# Side-chain requirements of a nanobody against a ribonuclease Z domain protein

The site on this ribonuclease Z domain protein from Porphyromonas posed a mixed chemical problem. Adjacent aromatic side chains lay among acidic, amide and basic groups, so a binder had to cover nonpolar rings without depriving their polar neighbours of hydrogen bonds. All structures and binding effects described here were computed, not observed.

Target sequence: MIERHIDRASCDFYQVPRSYYVALREGADFTTEEGQVIPNHRLTRQGRKARSYAYCSDTAYAPSLVPLIQGVDLLYHEATFSRERSERAKVTAHSTAEQAALIAQASGVGRLLIGHYSARYLDATPLLREAQEVFPETLASDEGMIIDL

Starting nanobody (VHH) sequence: QVKLEESGGGSVQTGGSLRLTCAASGRTISNFYMGWFRQAPGKEREFVSGISPKGRSTGYADSVKGRFTISRDNAKNTVDLQMNSLKPEDTAIYYCAAVDMRYIYDPDGDPFYWGQGTQVTVSS

Residues were numbered sequentially along each chain, not by an antibody convention. In the starting model, binder Y33, F37, F47, V99 and F112 surrounded target F13. CDR2 met target Q15, E34 and Q36, while CDR3 reached target R42. Each round mutated the baseline, meaning the best nanobody so far.

## Round 1. G35E + S57G

Introducing G35E + S57G was predicted to lower binding sharply. In the baseline, G35 in CDR1 grazed target F13, and S57 in CDR2 hydrogen-bonded to target Q15. The variant could not be placed reliably. Either a charge beside the ring or the missing hydroxyl could have been responsible.

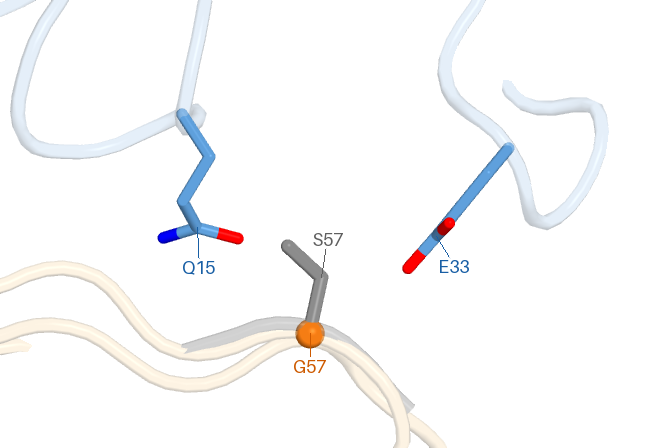
S57G overlaid on the earlier pose near target Q15 and E33, with the old side chain gray, the new orange and target residues blue. Only one of the repeated predictions is pictured each time, with dashes for its possible hydrogen bonds; some don't hold up in repeat predictions, and the text doesn't count them.

## Round 2. Y33W + Y105R

In silico, the affinity of Y33W + Y105R improved, and this variant became the baseline. In CDR1, W33 retained the tyrosine's contacts with target F13, Y14 and T32, but hydrogen-bonded to the backbone of target F13 instead of to Q36. In CDR3, R105 lay against target V37 and P39, as Y105 had. The indole's broad face and NH donor offered a plausible explanation, although this round did not separate the mutations.

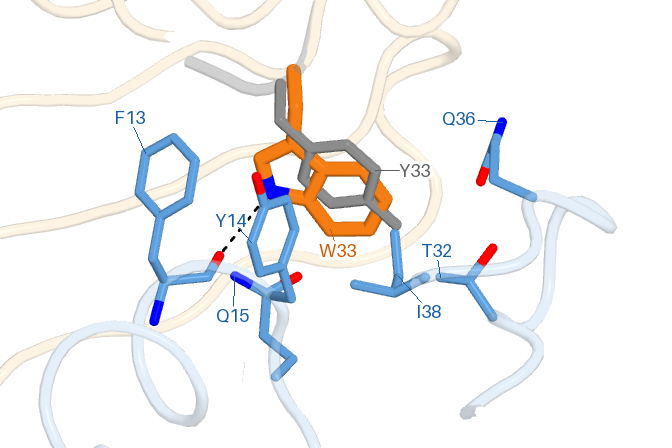
Y33W among target F13, Y14, Q15, T32, Q36 and I38.

## Round 3. P111L

For P111L, the predicted effect on binding was favorable, and the mutation was carried forward. Both residues at this CDR3 position rested against target R42, so the contacts alone did not explain the gain. Leucine may have fitted the arginine's aliphatic stem better.

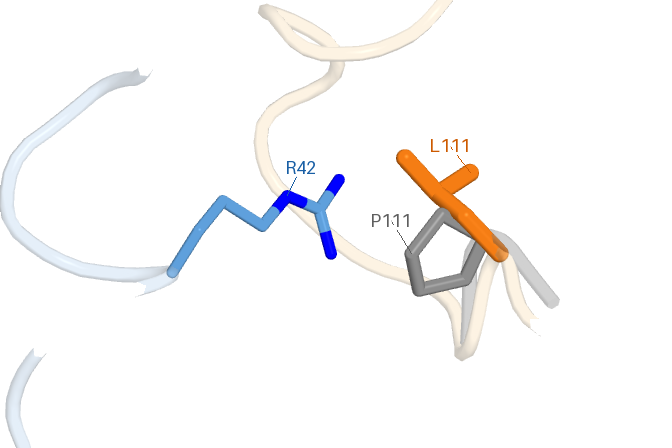
P111L beside target R42.

## Round 4. S52I

S52I was expected to weaken binding greatly. S52 in CDR2 had hydrogen-bonded to target E34, whereas isoleucine only brushed E34 and Q15. Hydrogen bonds from binder W33 and K54 also disappeared. A branched hydrocarbon probably crowded the loop while offering the carboxylate no donor.

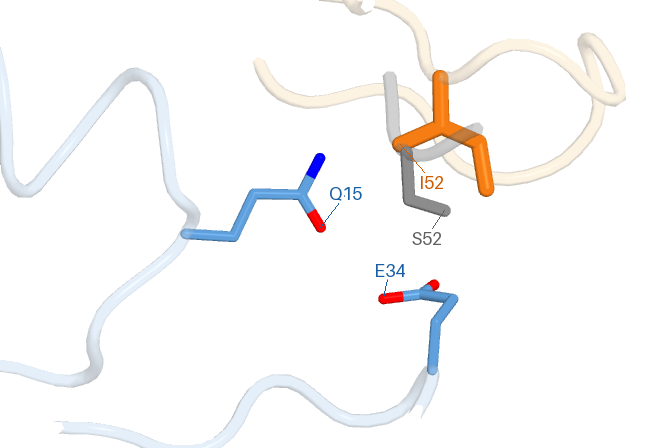
S52I near target Q15 and E34.

## Round 5. P53A + F112S

The computed affinity of P53A + F112S declined relative to the baseline. A53 exchanged proline's contact with target Q36 for a main-chain hydrogen bond to target E34. S112 lost phenylalanine's contact with target F13, and CDR3 gave up interactions with target P39, H41 and R42. Reduced nonpolar contact at either position may have contributed.

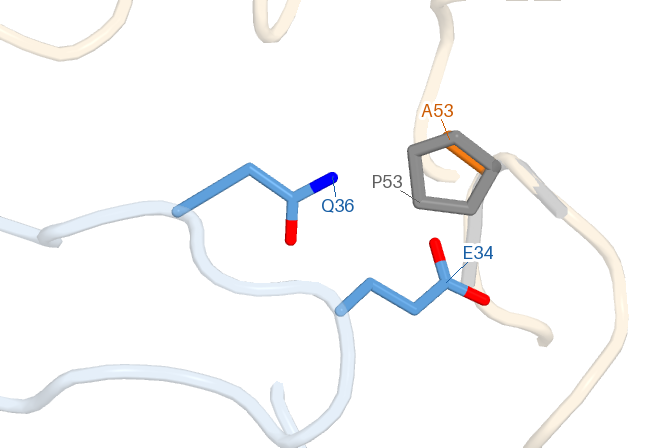
P53A near target E34 and Q36.

## Round 6. W33F + G50E

W33F + G50E was modelled as strongly unfavorable, and no dependable binding geometry emerged. Phenylalanine lacked the donor that W33 had presented to the backbone of target F13. Glutamate added bulk and charge where G50 had lightly touched target F13 and Q15. Either could have disrupted the interface.

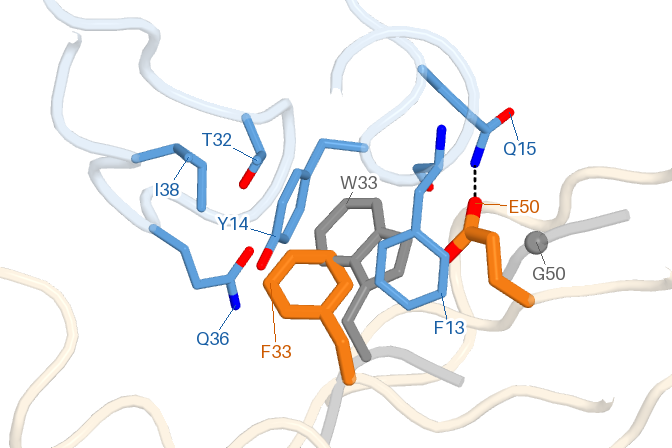
W33F + G50E with target F13, Y14, Q15, T32, Q36 and I38.

## Round 7. R56Y

Introducing R56Y was predicted to leave binding essentially intact, and the baseline kept R56. Both residues lay against target E34 and hydrogen-bonded to it through their main chain, suggesting that the positive charge mattered little.

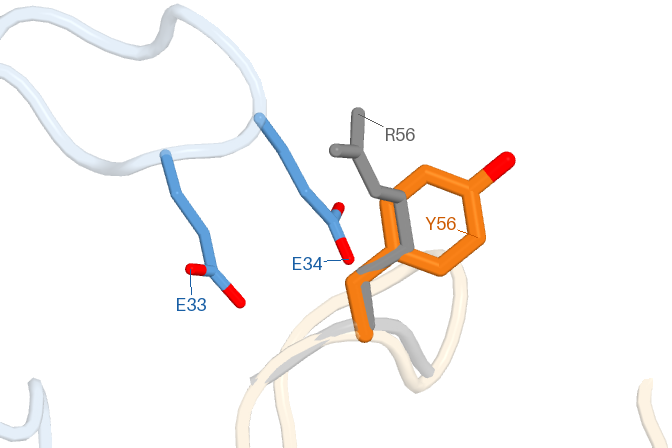
R56Y beside target E33 and E34.

## Round 8. G59L + I104Q

In silico, the affinity of G59L + I104Q fell far below the baseline's, and the complex was poorly defined. G59 had skimmed target Q15, while I104 had nestled against target I38, P39 and R42. Leucine may have lacked room, or the polar amide may have suited that largely aliphatic patch poorly.

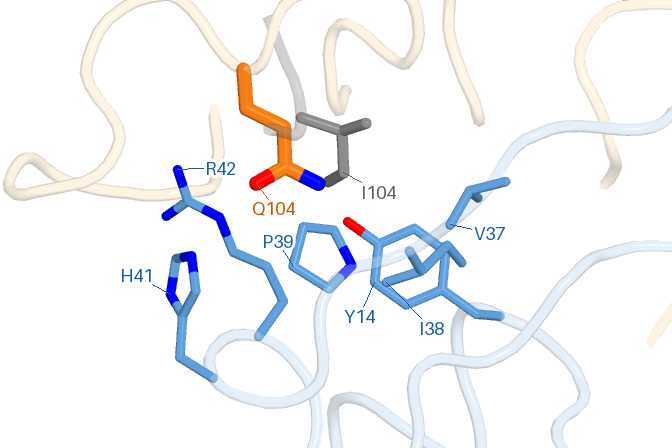
I104Q overlaid on the earlier pose, with target residues including I38, P39 and R42.

## Round 9. M101L

The prediction for M101L was unfavorable. M101 in CDR3 had spanned target Y14, Q36 and I38, but leucine reached only Q36. Since both side chains are hydrophobic, methionine's length and flexibility probably made the difference.

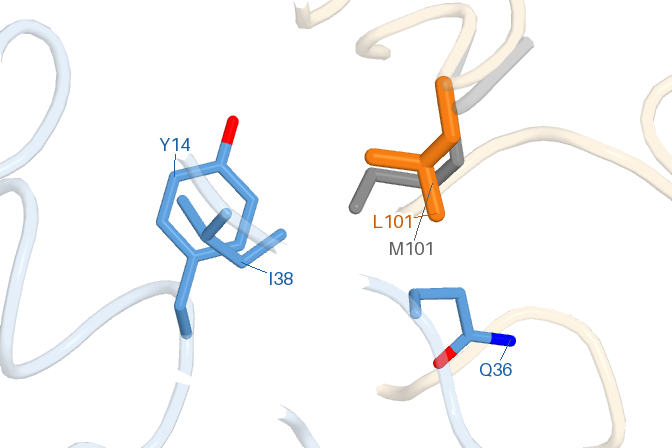
M101L with target Y14, Q36 and I38.

## Round 10. G50S + D106L + F112T

G50S + D106L + F112T was predicted to raise binding, and all three mutations entered the baseline. Where glycine had made only marginal contact, S50 sat against target F13 and hydrogen-bonded to its backbone and to target Q15. L106 preserved main-chain bonds to target H41 and R42, while T112 lost contact with target F13. The serine's new bonds were the most visible gain, but its contribution was not isolated.

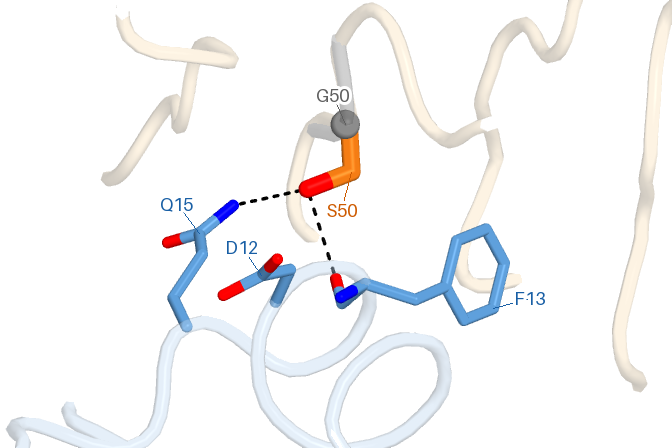
G50S near target D12, F13 and Q15.

## Round 11. P53N + L106Q + P107T

The modelled affinity of P53N + L106Q + P107T declined. N53 hydrogen-bonded to target Q36, which proline had rested against. Q106 disengaged, and the main-chain bond at binder position 107 moved from target H41 to R42. Binder W33 also traded its bond to the target F13 backbone for one to Q36. The new polar contacts apparently did not repay those displaced.

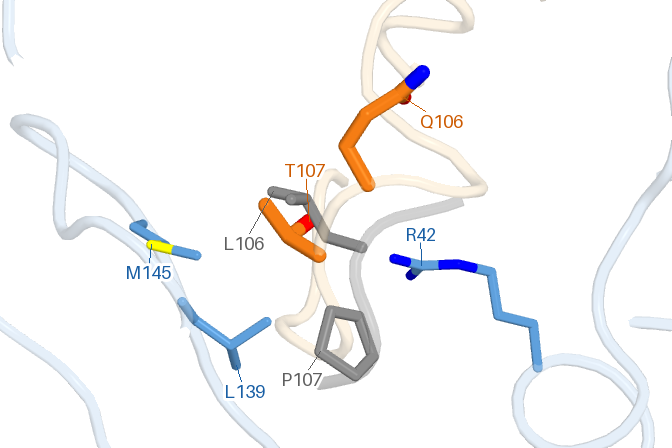
L106Q + P107T near target R42, L139 and M145, with the old binder overlaid on the new pose.

## Round 12. R105Y

The reversion R105Y had no appreciable predicted effect, and R105 was retained. Arginine had lain along target V37 and P39, whereas tyrosine merely grazed P39. These contacts therefore seemed dispensable, pointing to Y33W as the likelier source of the gain in round 2.

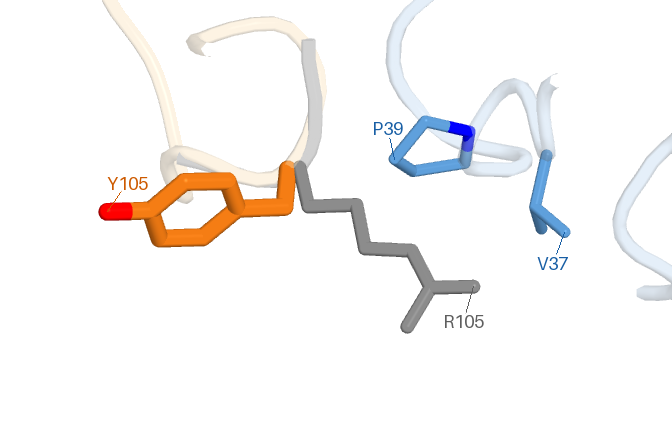
R105Y beside target V37 and P39.

## Round 13. S50Y

Introducing S50Y was expected to lower binding severely. Serine had fitted closely against target F13 and Q15, and the tyrosine variant found no credible placement. The space probably admitted a small hydroxyl-bearing side chain but not a phenol ring.

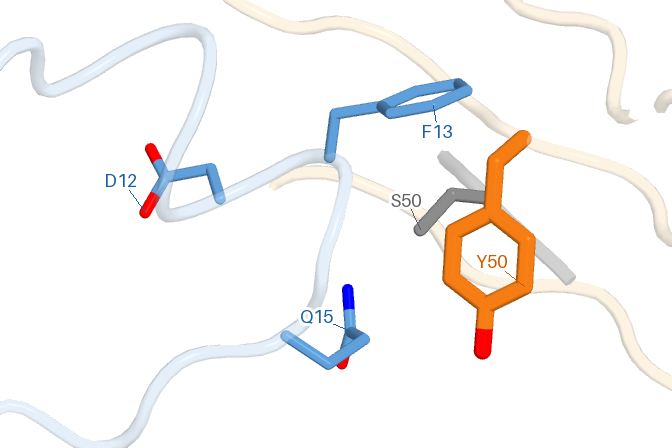
S50Y with target D12, F13 and Q15.

## Round 14. W33L

In silico, the W33L variant's affinity dropped below the baseline's. Leucine still touched target F13 and Y14, but lost Q15, T32 and the hydrogen bond to the F13 backbone. Hydrophobicity alone appeared unable to replace the indole, despite added nonpolar contacts from binder A97, M101 and I104.

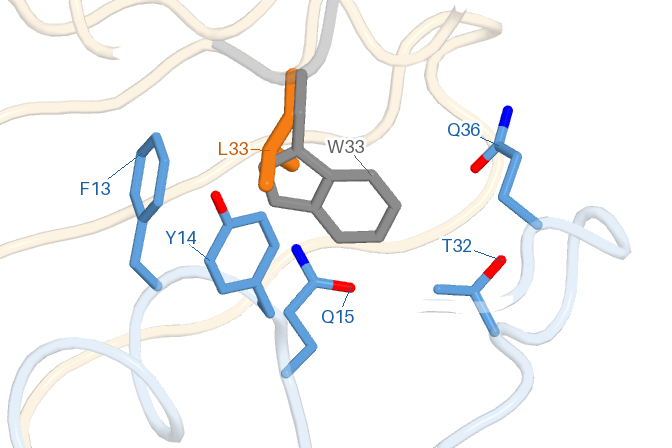
W33L among target F13, Y14, Q15, T32 and Q36.

## Round 15. W33M + G35I + S50V

W33M + G35I + S50V was computed to be highly unfavorable, with no trustworthy complex. The mutations removed the donors that W33 and S50 had directed at the backbone of target F13, and added branched bulk near that residue. Lost bonds and crowding were both plausible causes.

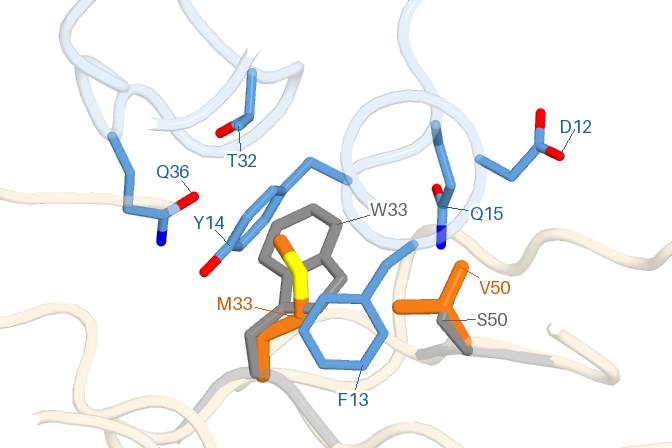
W33M + S50V overlaid on the earlier pose, with target residues including F13, Y14 and Q15.

## Round 16. W33A + L106S

W33A + L106S was predicted to reduce binding. Of tryptophan's target partners, alanine kept only F13, without the hydrogen bond. S106 retained a main-chain bond to target R42 but not H41. Losing the indole was a likely cause, given round 14, although L106S may have contributed.

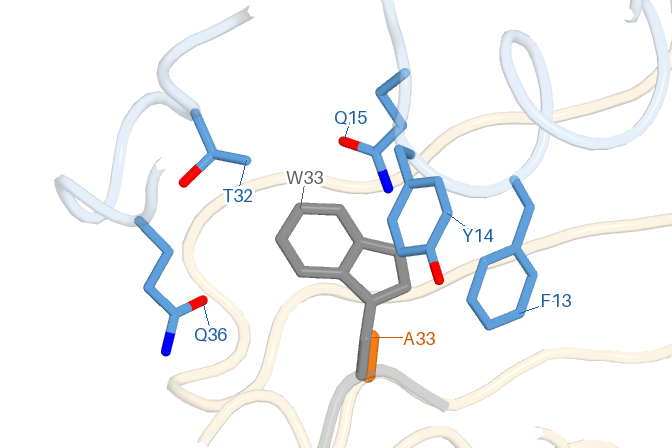
W33A among target F13, Y14, Q15, T32 and Q36.

## Round 17. G35A + R56I + L111A

The computed affinity of G35A + R56I + L111A declined steeply, and the nanobody shifted on the target. A35 met target F13 more fully than glycine had, and I56 preserved the contacts with target E34. A111 lost leucine's hold on target R42 and only brushed target M145. That loss, or displacement by the added methyl at position 35, could have explained the decline.

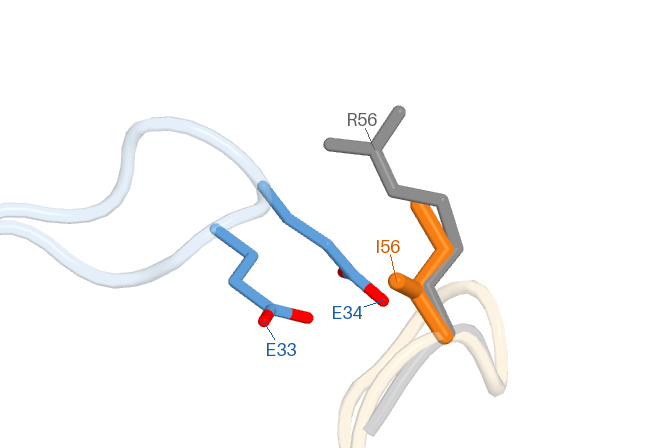
R56I near target E33 and E34, with the old binder overlaid on the new pose.

## Final design and site preferences

The best design was the round 10 baseline, carrying Y33W + G50S + Y105R + D106L + P111L + F112T. Its interface was modelled with confidence, and its predicted binding far exceeded that of the starting nanobody.

Final sequence: QVKLEESGGGSVQTGGSLRLTCAASGRTISNFWMGWFRQAPGKEREFVSSISPKGRSTGYADSVKGRFTISRDNAKNTVDLQMNSLKPEDTAIYYCAAVDMRYIRLPDGDLTYWGQGTQVTVSS

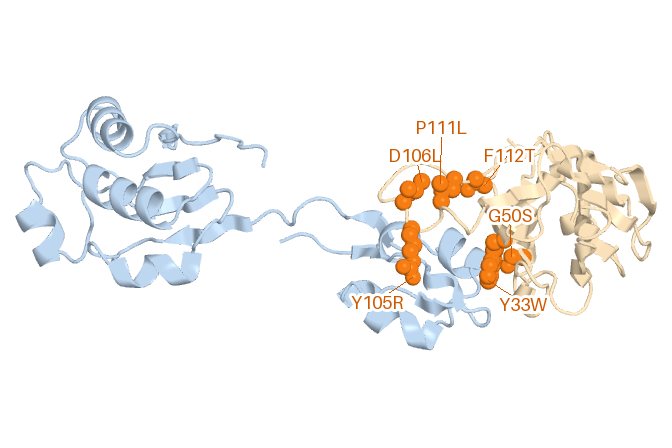
The final complex, with the target pale blue, the binder pale orange and side chains differing from the start as orange spheres.

The predictions favored a binder that enclosed target F13 while satisfying its backbone. Tryptophan at position 33 and serine at 50 supplied both contact and hydrogen bonds, alongside nonpolar F37, F47 and V99. Elsewhere they favored a small donor at binder position 52 facing target E34, a long flexible methionine at 101 reaching target Y14 and Q36, and leucine at 111 against target R42. Support for keeping binder G35, P53, S57, G59 and I104 was weaker, because these changed only in combinations.

Binder positions 56 and 105 each tolerated arginine or tyrosine. The predictions disfavored bulky side chains at 50 and 52, aliphatic replacements for the indole at 33, and the shorter, branched leucine at 101.